# Designing a minibinder against a Clostridia rubrerythrin-domain protein

The target is a rubrerythrin diiron-binding domain-containing protein from Clostridia.

Target sequence: MYSRPFHKFGEGCIKYSDRRYFILDIKELKTKSERVYPEIVINAPNPAEAAVLQSDYAGKGSETTAIMTYIYQNYITRLYNEDVAEVLERIAITEMHHHDILGTTIARLGGNPVIGADNCWWTGANVNYAVNLKEMLLDNIKAEQAAIQNYRRTIAKLTNQSIIETVECIIADEEVHIATFAVLLKYLEFWK

Starting binder sequence: MSELAKALKALADVFKDDPEESDILMEILEDLAEEIDDDNDAGKEIIKGIKEVIKELKKMKKK

Predicted structure:
Amino acid sequence: MYSRPFHKFGEGCIKYSDRRYFILDIKELKTKSERVYPEIVINAPNPAEAAVLQSDYAGKGSETTAIMTYIYQNYITRLYNEDVAEVLERIAITEMHHHDILGTTIARLGGNPVIGADNCWWTGANVNYAVNLKEMLLDNIKAEQAAIQNYRRTIAKLTNQSIIETVECIIADEEVHIATFAVLLKYLEFWK
Amino acid sequence: MSELAKALKALADVFKDDPEESDILMEILEDLAEEIDDDNDAGKEIIKGIKEVIKELKKMKKK
């Protein structure tokens, strides 16, 4: 990473870069919403609702894919931009929280939270292996938008109100991710 | 207001007194609106939230 940490001002030394990046303490970007997740209340098994959640949990466009994609992106990105890599890792951790909620809820409803959905095992081929950081971030926005649309379809199939409210909290986190990716995209124009 | 809009507005509120930083935030919002696929309900709601924040930023600059 290239920067100019010092400037001379008159005869003195100045610790200030001449290229200010304003809002760009990107390590402070949010990776989850402020919504509080409700307690999930399940009074009886409901395998049909477990099945509805399975694709969001471990399908192709699932939380499993999001976790592994953002983890992969962290590994590649940390070689040259540790700040962006840290944000990607924090987003992956939020997706792990979604995964935990979905997996435990599937089990409580009487399903089996195997890593697969829609008659297919999950595979590493589901990960987006783009190596260009701008391409990664653009693809991430599209993936988050698609995930939000899938969660809206999921809500329409659910009857358990506490699970519906939980999925709404997940959607709120994904919206924050889109905002954070958009800021990262603009940040790239100022980096290097 | 969506969580997307809240996140972007919080950034705008921090830097509203610097015209150059406010212009960069406006560029972020406009660029994001161009990237969102509006063929589905999720995309339409995202774009609506972005436009609401743009309106608020423009009002703040006129005050």

All structures here are predicted, and effects on binding are computed from those models, not measured.

## Around target Gln145, Glu175 and Lys186

Q: The first variant gives the binder alanine in place of Leu4, histidine in place of Glu35 and aspartate in place of Asn40. Leu4 rests on target Glu175, Ile178 and Ala179, Glu35 on target Leu138, and Asn40 on target Gln149. How does it compare with the starting design?

A: The combination is computed to be favorable and becomes the parent, the best design so far. Ala4 touches only Glu175 and forms a backbone hydrogen bond with it, His35 stays on Leu138, and Asp40 adds a hydrogen bond to target Gln145. The new bonds may help, but no single replacement can be credited.

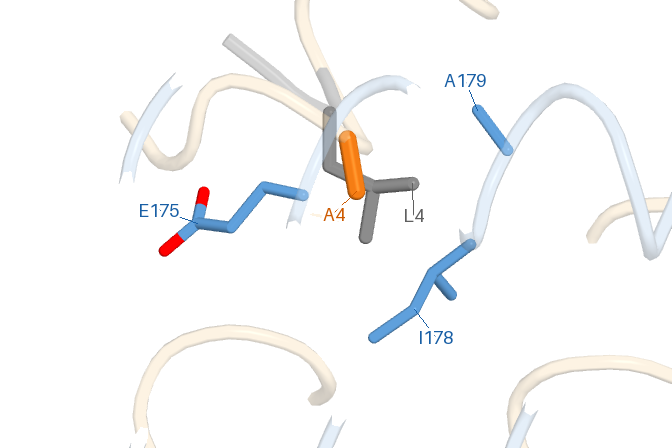
Alanine in place of binder Leu4 near target Glu175, Ile178 and Ala179, with the old side chain gray, the new one orange and target residues blue. Throughout, dashed lines are the polar contacts of just the one model drawn; a bond that most other predictions lack is treated as absent in the text.

Q: Binder Ile24, in helix 2, lies against target Phe22, Lys186 and Phe190. What comes of tryptophan in place of Ile24?

A: This is computed to be unfavorable, and the parent stands. Trp24 keeps Lys186 but trades both phenylalanines for target Leu24 and Tyr187, while binder Ala4 loses its hydrogen bond. The bulky ring probably shifts how the binder sits.

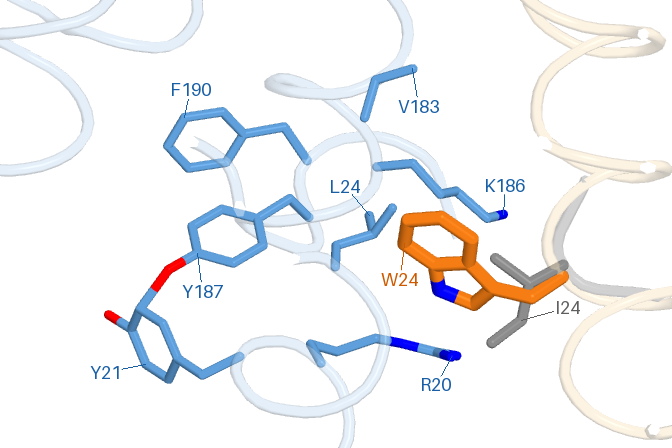
Tryptophan in place of binder Ile24, with target residues including Leu24, Lys186, Tyr187 and Phe190.

Q: Binder Glu21, also in helix 2, has no consistent target contact in the parent. What does glycine in place of Glu21 do?

A: The replacement is computed to be favorable and is carried forward. Gly21 makes no lasting contact either. Elsewhere, binder Glu3 gains a salt bridge with target Arg35, and binder Ile24 leaves target Lys186. Any benefit seems indirect, and the contacts do not settle its cause.

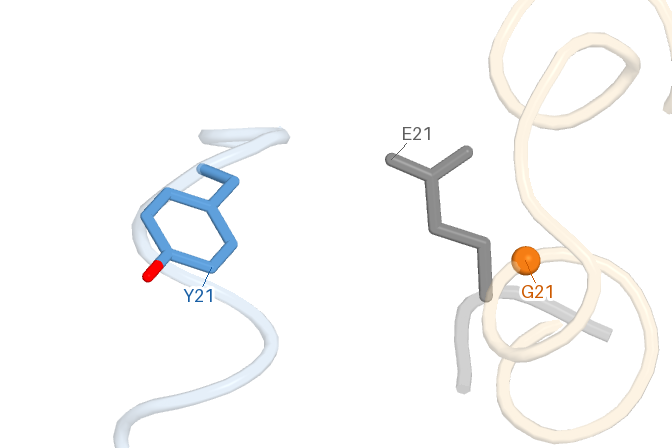
Glycine in place of binder Glu21, shown with target Tyr21.

Q: Binder Asp31, in helix 2, forms a salt bridge with target Lys186 and sits near the similarly charged target Glu189. Does glutamate in place of Asp31 matter?

A: It is computed to be neutral and is not kept. Glu31 has the same attraction and the same repulsion, suggesting that either length of acidic side chain serves.

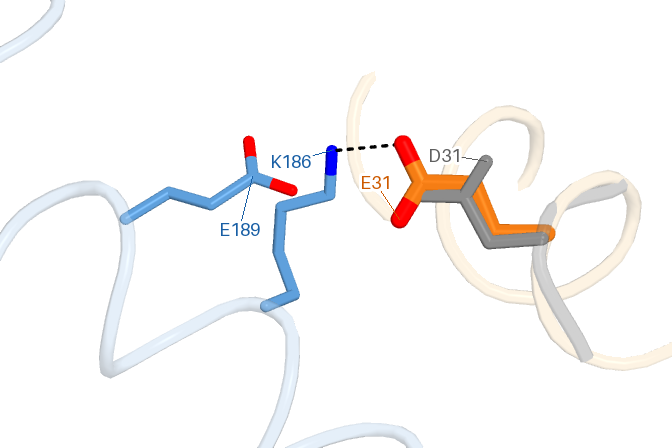
Glutamate in place of binder Asp31 beside target Lys186 and Glu189.

## Binder helices 1 and 2

Q: In helix 1, binder Ala10 touches target Lys30. What follows from glycine in place of Ala10?

A: The computed effect is negligible, so the parent stays. The Lys30 contact disappears, as does the salt bridge from binder Glu3 to target Arg35. Neither appears essential.

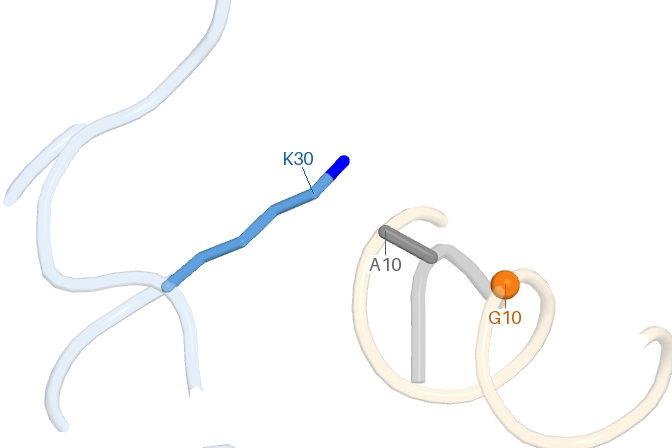
Glycine in place of binder Ala10 near target Lys30.

Q: Binder Ile28, in helix 2, nestles against target Ala182, Val183 and Lys186. How does phenylalanine in place of Ile28 fare?

A: It is computed to be strongly unfavorable and is dropped. The model finds no reliable binding arrangement, so new contacts cannot be read. A rigid aromatic ring may be too large for this close fit between helices.

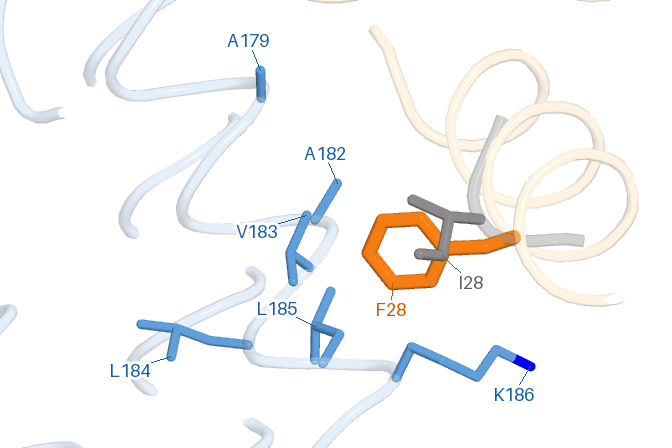
Phenylalanine in place of binder Ile28, overlaid on the parent's pose near target Ala182, Val183 and Lys186.

Q: Near the start of helix 1, binder Glu3 pairs with target Arg35. What is the effect of tyrosine in place of Glu3?

A: The exchange is computed to make little difference, leaving the parent unchanged. Tyr3 lies against target Ser33, Arg35 and Ala172, and this broader packing may offset the lost salt bridge.

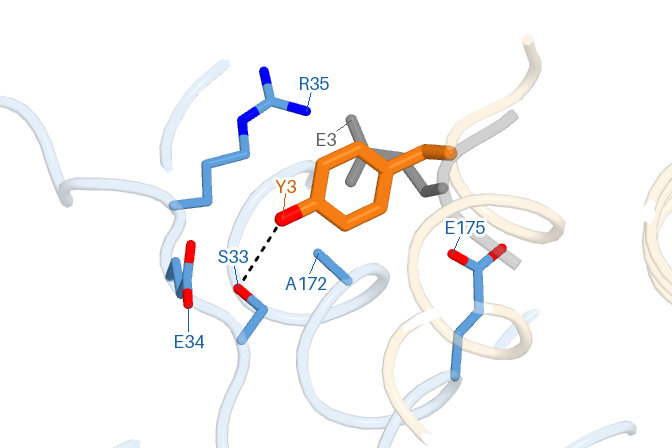
Tyrosine in place of binder Glu3, with target residues including Ser33, Arg35 and Ala172.

Q: Binder Leu11, in helix 1, covers target Ala179 and Val183. What about phenylalanine in place of Leu11?

A: This variant is computed to be about level with the parent and is set aside. Phe11 keeps both contacts and reaches target Leu29, while binder Glu3 loses its salt bridge. The site apparently accepts either hydrophobic residue.

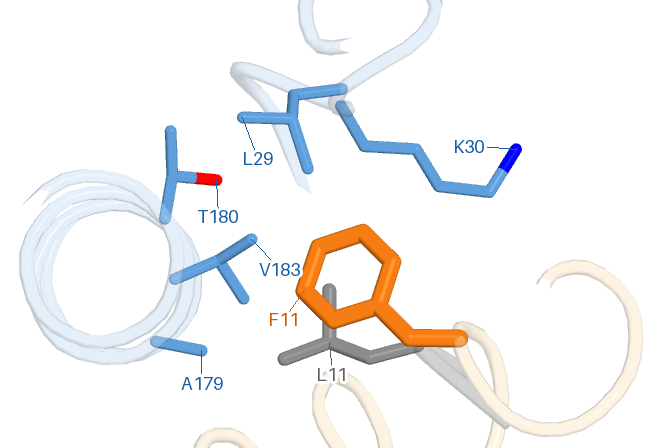
Phenylalanine in place of binder Leu11, with target residues including Leu29, Ala179 and Val183.

Q: Binder Glu3 and Glu27 form salt bridges with target Arg35 and Lys186, respectively, and binder Leu32 meets target Ile141, Ile178 and Ala182. What happens with glutamine in place of Glu3, proline in place of Glu27 and glutamine in place of Leu32?

A: Together they are computed to be highly unfavorable, and none is kept. No trustworthy complex emerges. Two charges are removed, proline may disrupt helix 2, and Gln32 brings a polar group to a hydrophobic patch, but their separate effects are unknown.

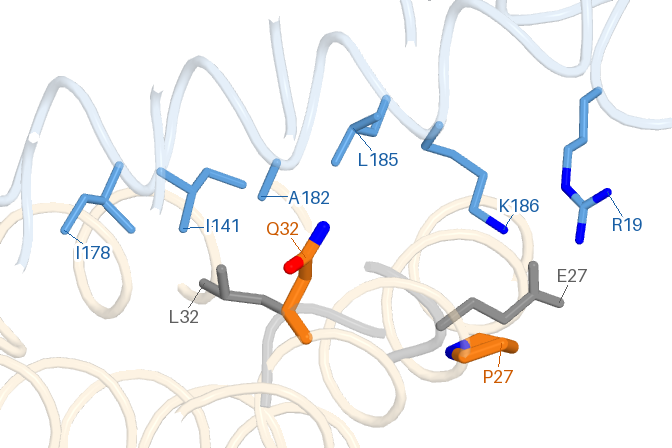
Glutamine in place of binder Leu32 and proline in place of Glu27, overlaid on the parent's pose near target Ile141, Ile178, Ala182 and Lys186.

Q: Binder Leu8, in helix 1, contacts target Ala179. How does phenylalanine in place of Leu8 compare?

A: The change is computed to be favorable, making this the new parent. Phe8 spans target Ile178 and Ala179, and binder Ile46 now rests on target Gln145. The ring likely covers hydrophobic surface that leucine leaves unfilled.

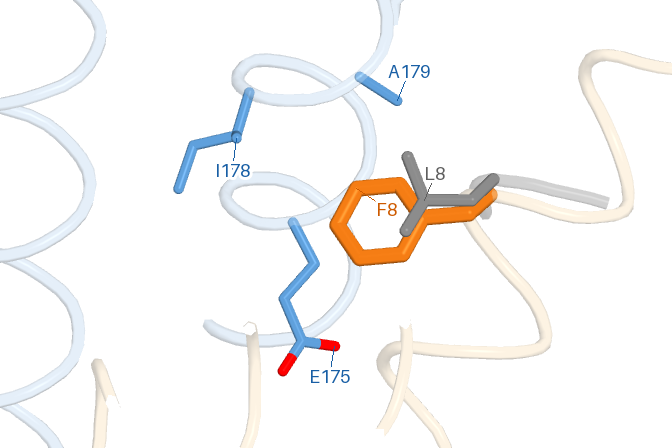
Phenylalanine in place of binder Leu8 beside target Glu175, Ile178 and Ala179.

## Helix 3, the first loop and the binder's N-terminal end

Q: Binder Glu45, in helix 3, only grazes target Arg152. What results from aspartate in place of Glu45?

A: It is computed to be neutral and is not adopted. Asp45 forms a salt bridge with Arg152, but such pairs can add little when water competes for both charges, which may be the case here.

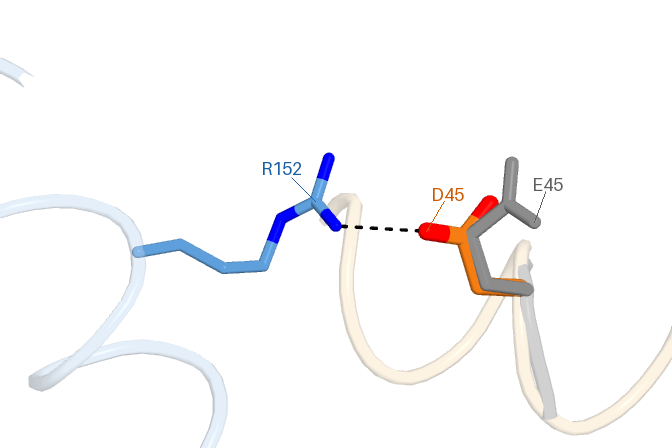
Aspartate in place of binder Glu45 beside target Arg152.

Q: Binder Glu20, in a loop, brushes target Tyr16. How does methionine in place of Glu20 perform?

A: No appreciable change is computed, and the parent remains. Met20 finds no regular partner, so this position probably lies outside the working interface.

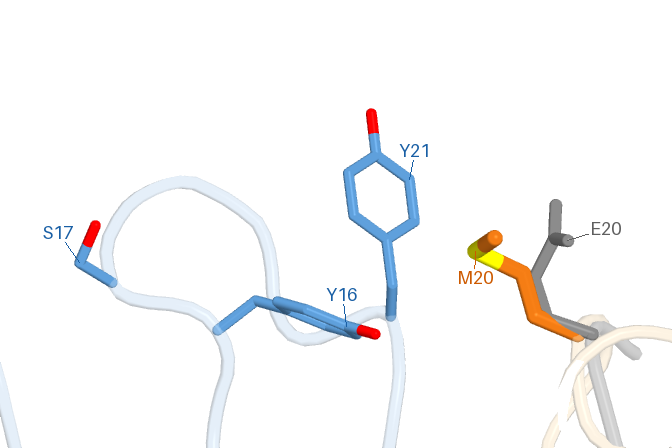
Methionine in place of binder Glu20, shown with target Tyr16, Ser17 and Tyr21.

Q: In the present parent, binder Ala4 of helix 1 makes only light contact with target Glu175. What does arginine in place of Ala4 bring?

A: The replacement is computed to be very unfavorable and is discarded. The binder has no dependable placement. Although arginine could in principle pair with glutamate, there may be too little room for so long a charged side chain.

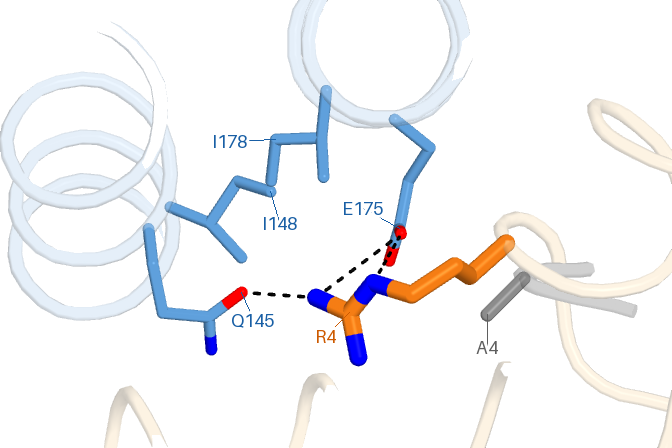
Arginine in place of binder Ala4 among target Gln145, Ile148, Glu175 and Ile178.

Q: Binder Ala42, in helix 3, sits against target Ile148 and Gln149 and makes a backbone hydrogen bond with Gln149. What is the result of glycine in place of Ala42?

A: Glycine is computed to be strongly unfavorable, so alanine stays. Gly42 loses these contacts and merely skims target Arg152. Binder Ala7 also comes away from target Glu175 and Val176, and binder Leu11 from target Ala179, despite some new contacts at binder Glu3 and Phe15. The methyl group probably both steadies helix 3 and helps seat the whole binder.

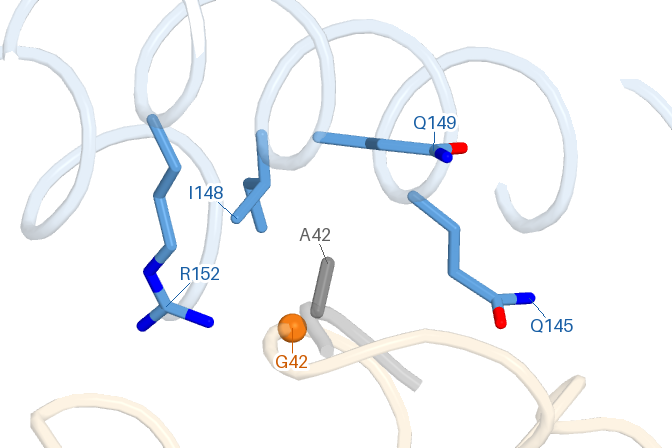
Glycine in place of binder Ala42 near target Gln145, Ile148, Gln149 and Arg152.

## Along the target helix from Ala172 to Lys186

Q: Binder Phe8 lies across target Ile178 and Ala179. How does isoleucine in place of Phe8 fare?

A: It is computed to be unfavorable, and Phe8 is retained. Ile8 hardly reaches Ala179, and binder Ile46 loses target Gln145. As with leucine, a smaller aliphatic side chain seems unable to match the ring's coverage.

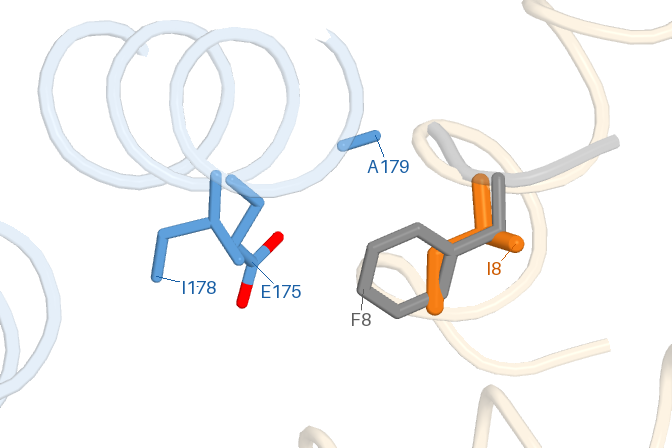
Isoleucine in place of binder Phe8 beside target Glu175, Ile178 and Ala179.

Q: Binder Ile28 still contacts target Ala182, Val183 and Lys186. What comes of proline in place of Ile28?

A: The effect is computed to be severely unfavorable, and the parent is kept. The model cannot place the binder with confidence. Proline lacks the backbone NH that a helix needs, so it likely distorts helix 2 as well as removing isoleucine's packing.

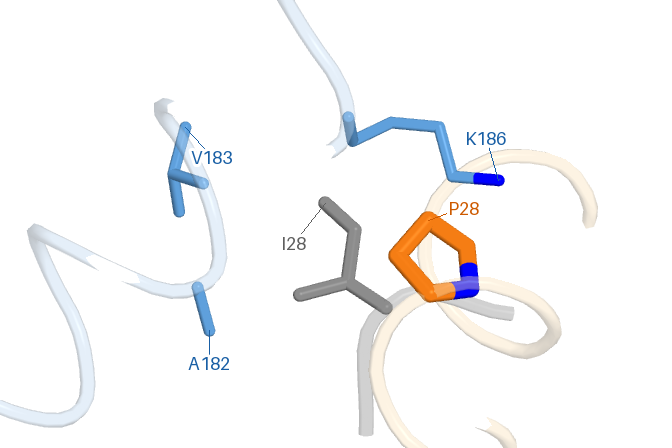
Proline in place of binder Ile28, overlaid on the parent's pose with target Ala182, Val183 and Lys186.

Q: Binder Glu3 now has only marginal contact with target Arg35 and Glu175. What does aspartate in place of Glu3 do?

A: This replacement is computed to be favorable and is kept. Asp3 forms a salt bridge with Arg35 and touches target Ala172, though it lies near the negative Glu175. The shorter side chain may combine charge pairing with close packing, whereas tyrosine offers only the packing.

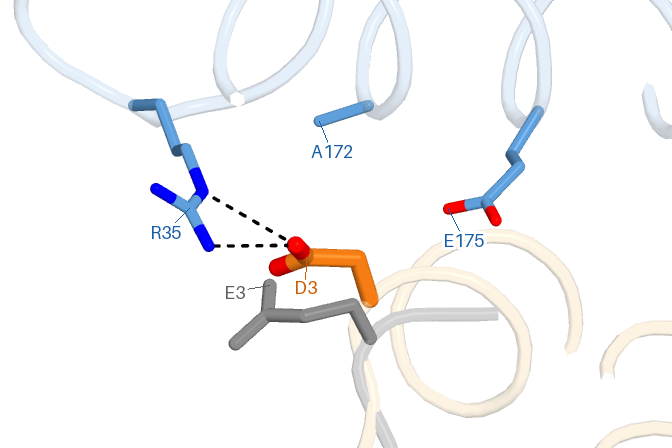
Aspartate in place of binder Glu3 with target Arg35, Ala172 and Glu175.

## The whole interface

That variant is the best overall, carrying Asp3, Ala4, Phe8, Gly21, His35 and Asp40. Its interface is confidently modelled and is computed to be far more favorable than the starting one.

Final binder sequence: MSDAAKAFKALADVFKDDPEGSDILMEILEDLAEHIDDDDDAGKEIIKGIKEVIKELKKMKKK

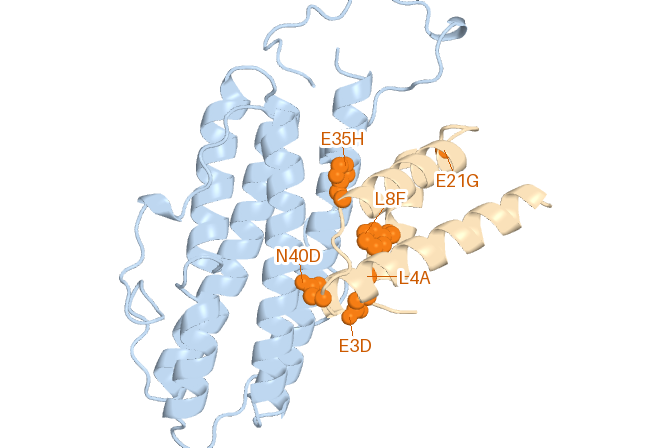
The final complex, with the target pale blue, the binder pale orange and side chains that differ from the start as orange spheres.

The predictions favor a closely fitted hydrophobic center over target Ile178, Ala179, Ala182 and Val183. On the binder, that means phenylalanine at 8, leucine or phenylalanine at 11 and isoleucine at 28, with Leu32 alongside, although it is never varied alone. They also favor Ile24 against target Phe22, and alanine at binder positions 4 and 42, facing target Glu175 and the Ile148–Gln149 pair, respectively.

Around this center, the models favor aspartate at binder position 3 for target Arg35, and accept either acidic residue at 31 and 45 for target Lys186 and Arg152. Binder positions 10 and 20 appear to contribute little. The predictions argue against arginine at binder position 4, bulky rings at 24 or 28, proline within helix 2, isoleucine at 8 and glycine at 42.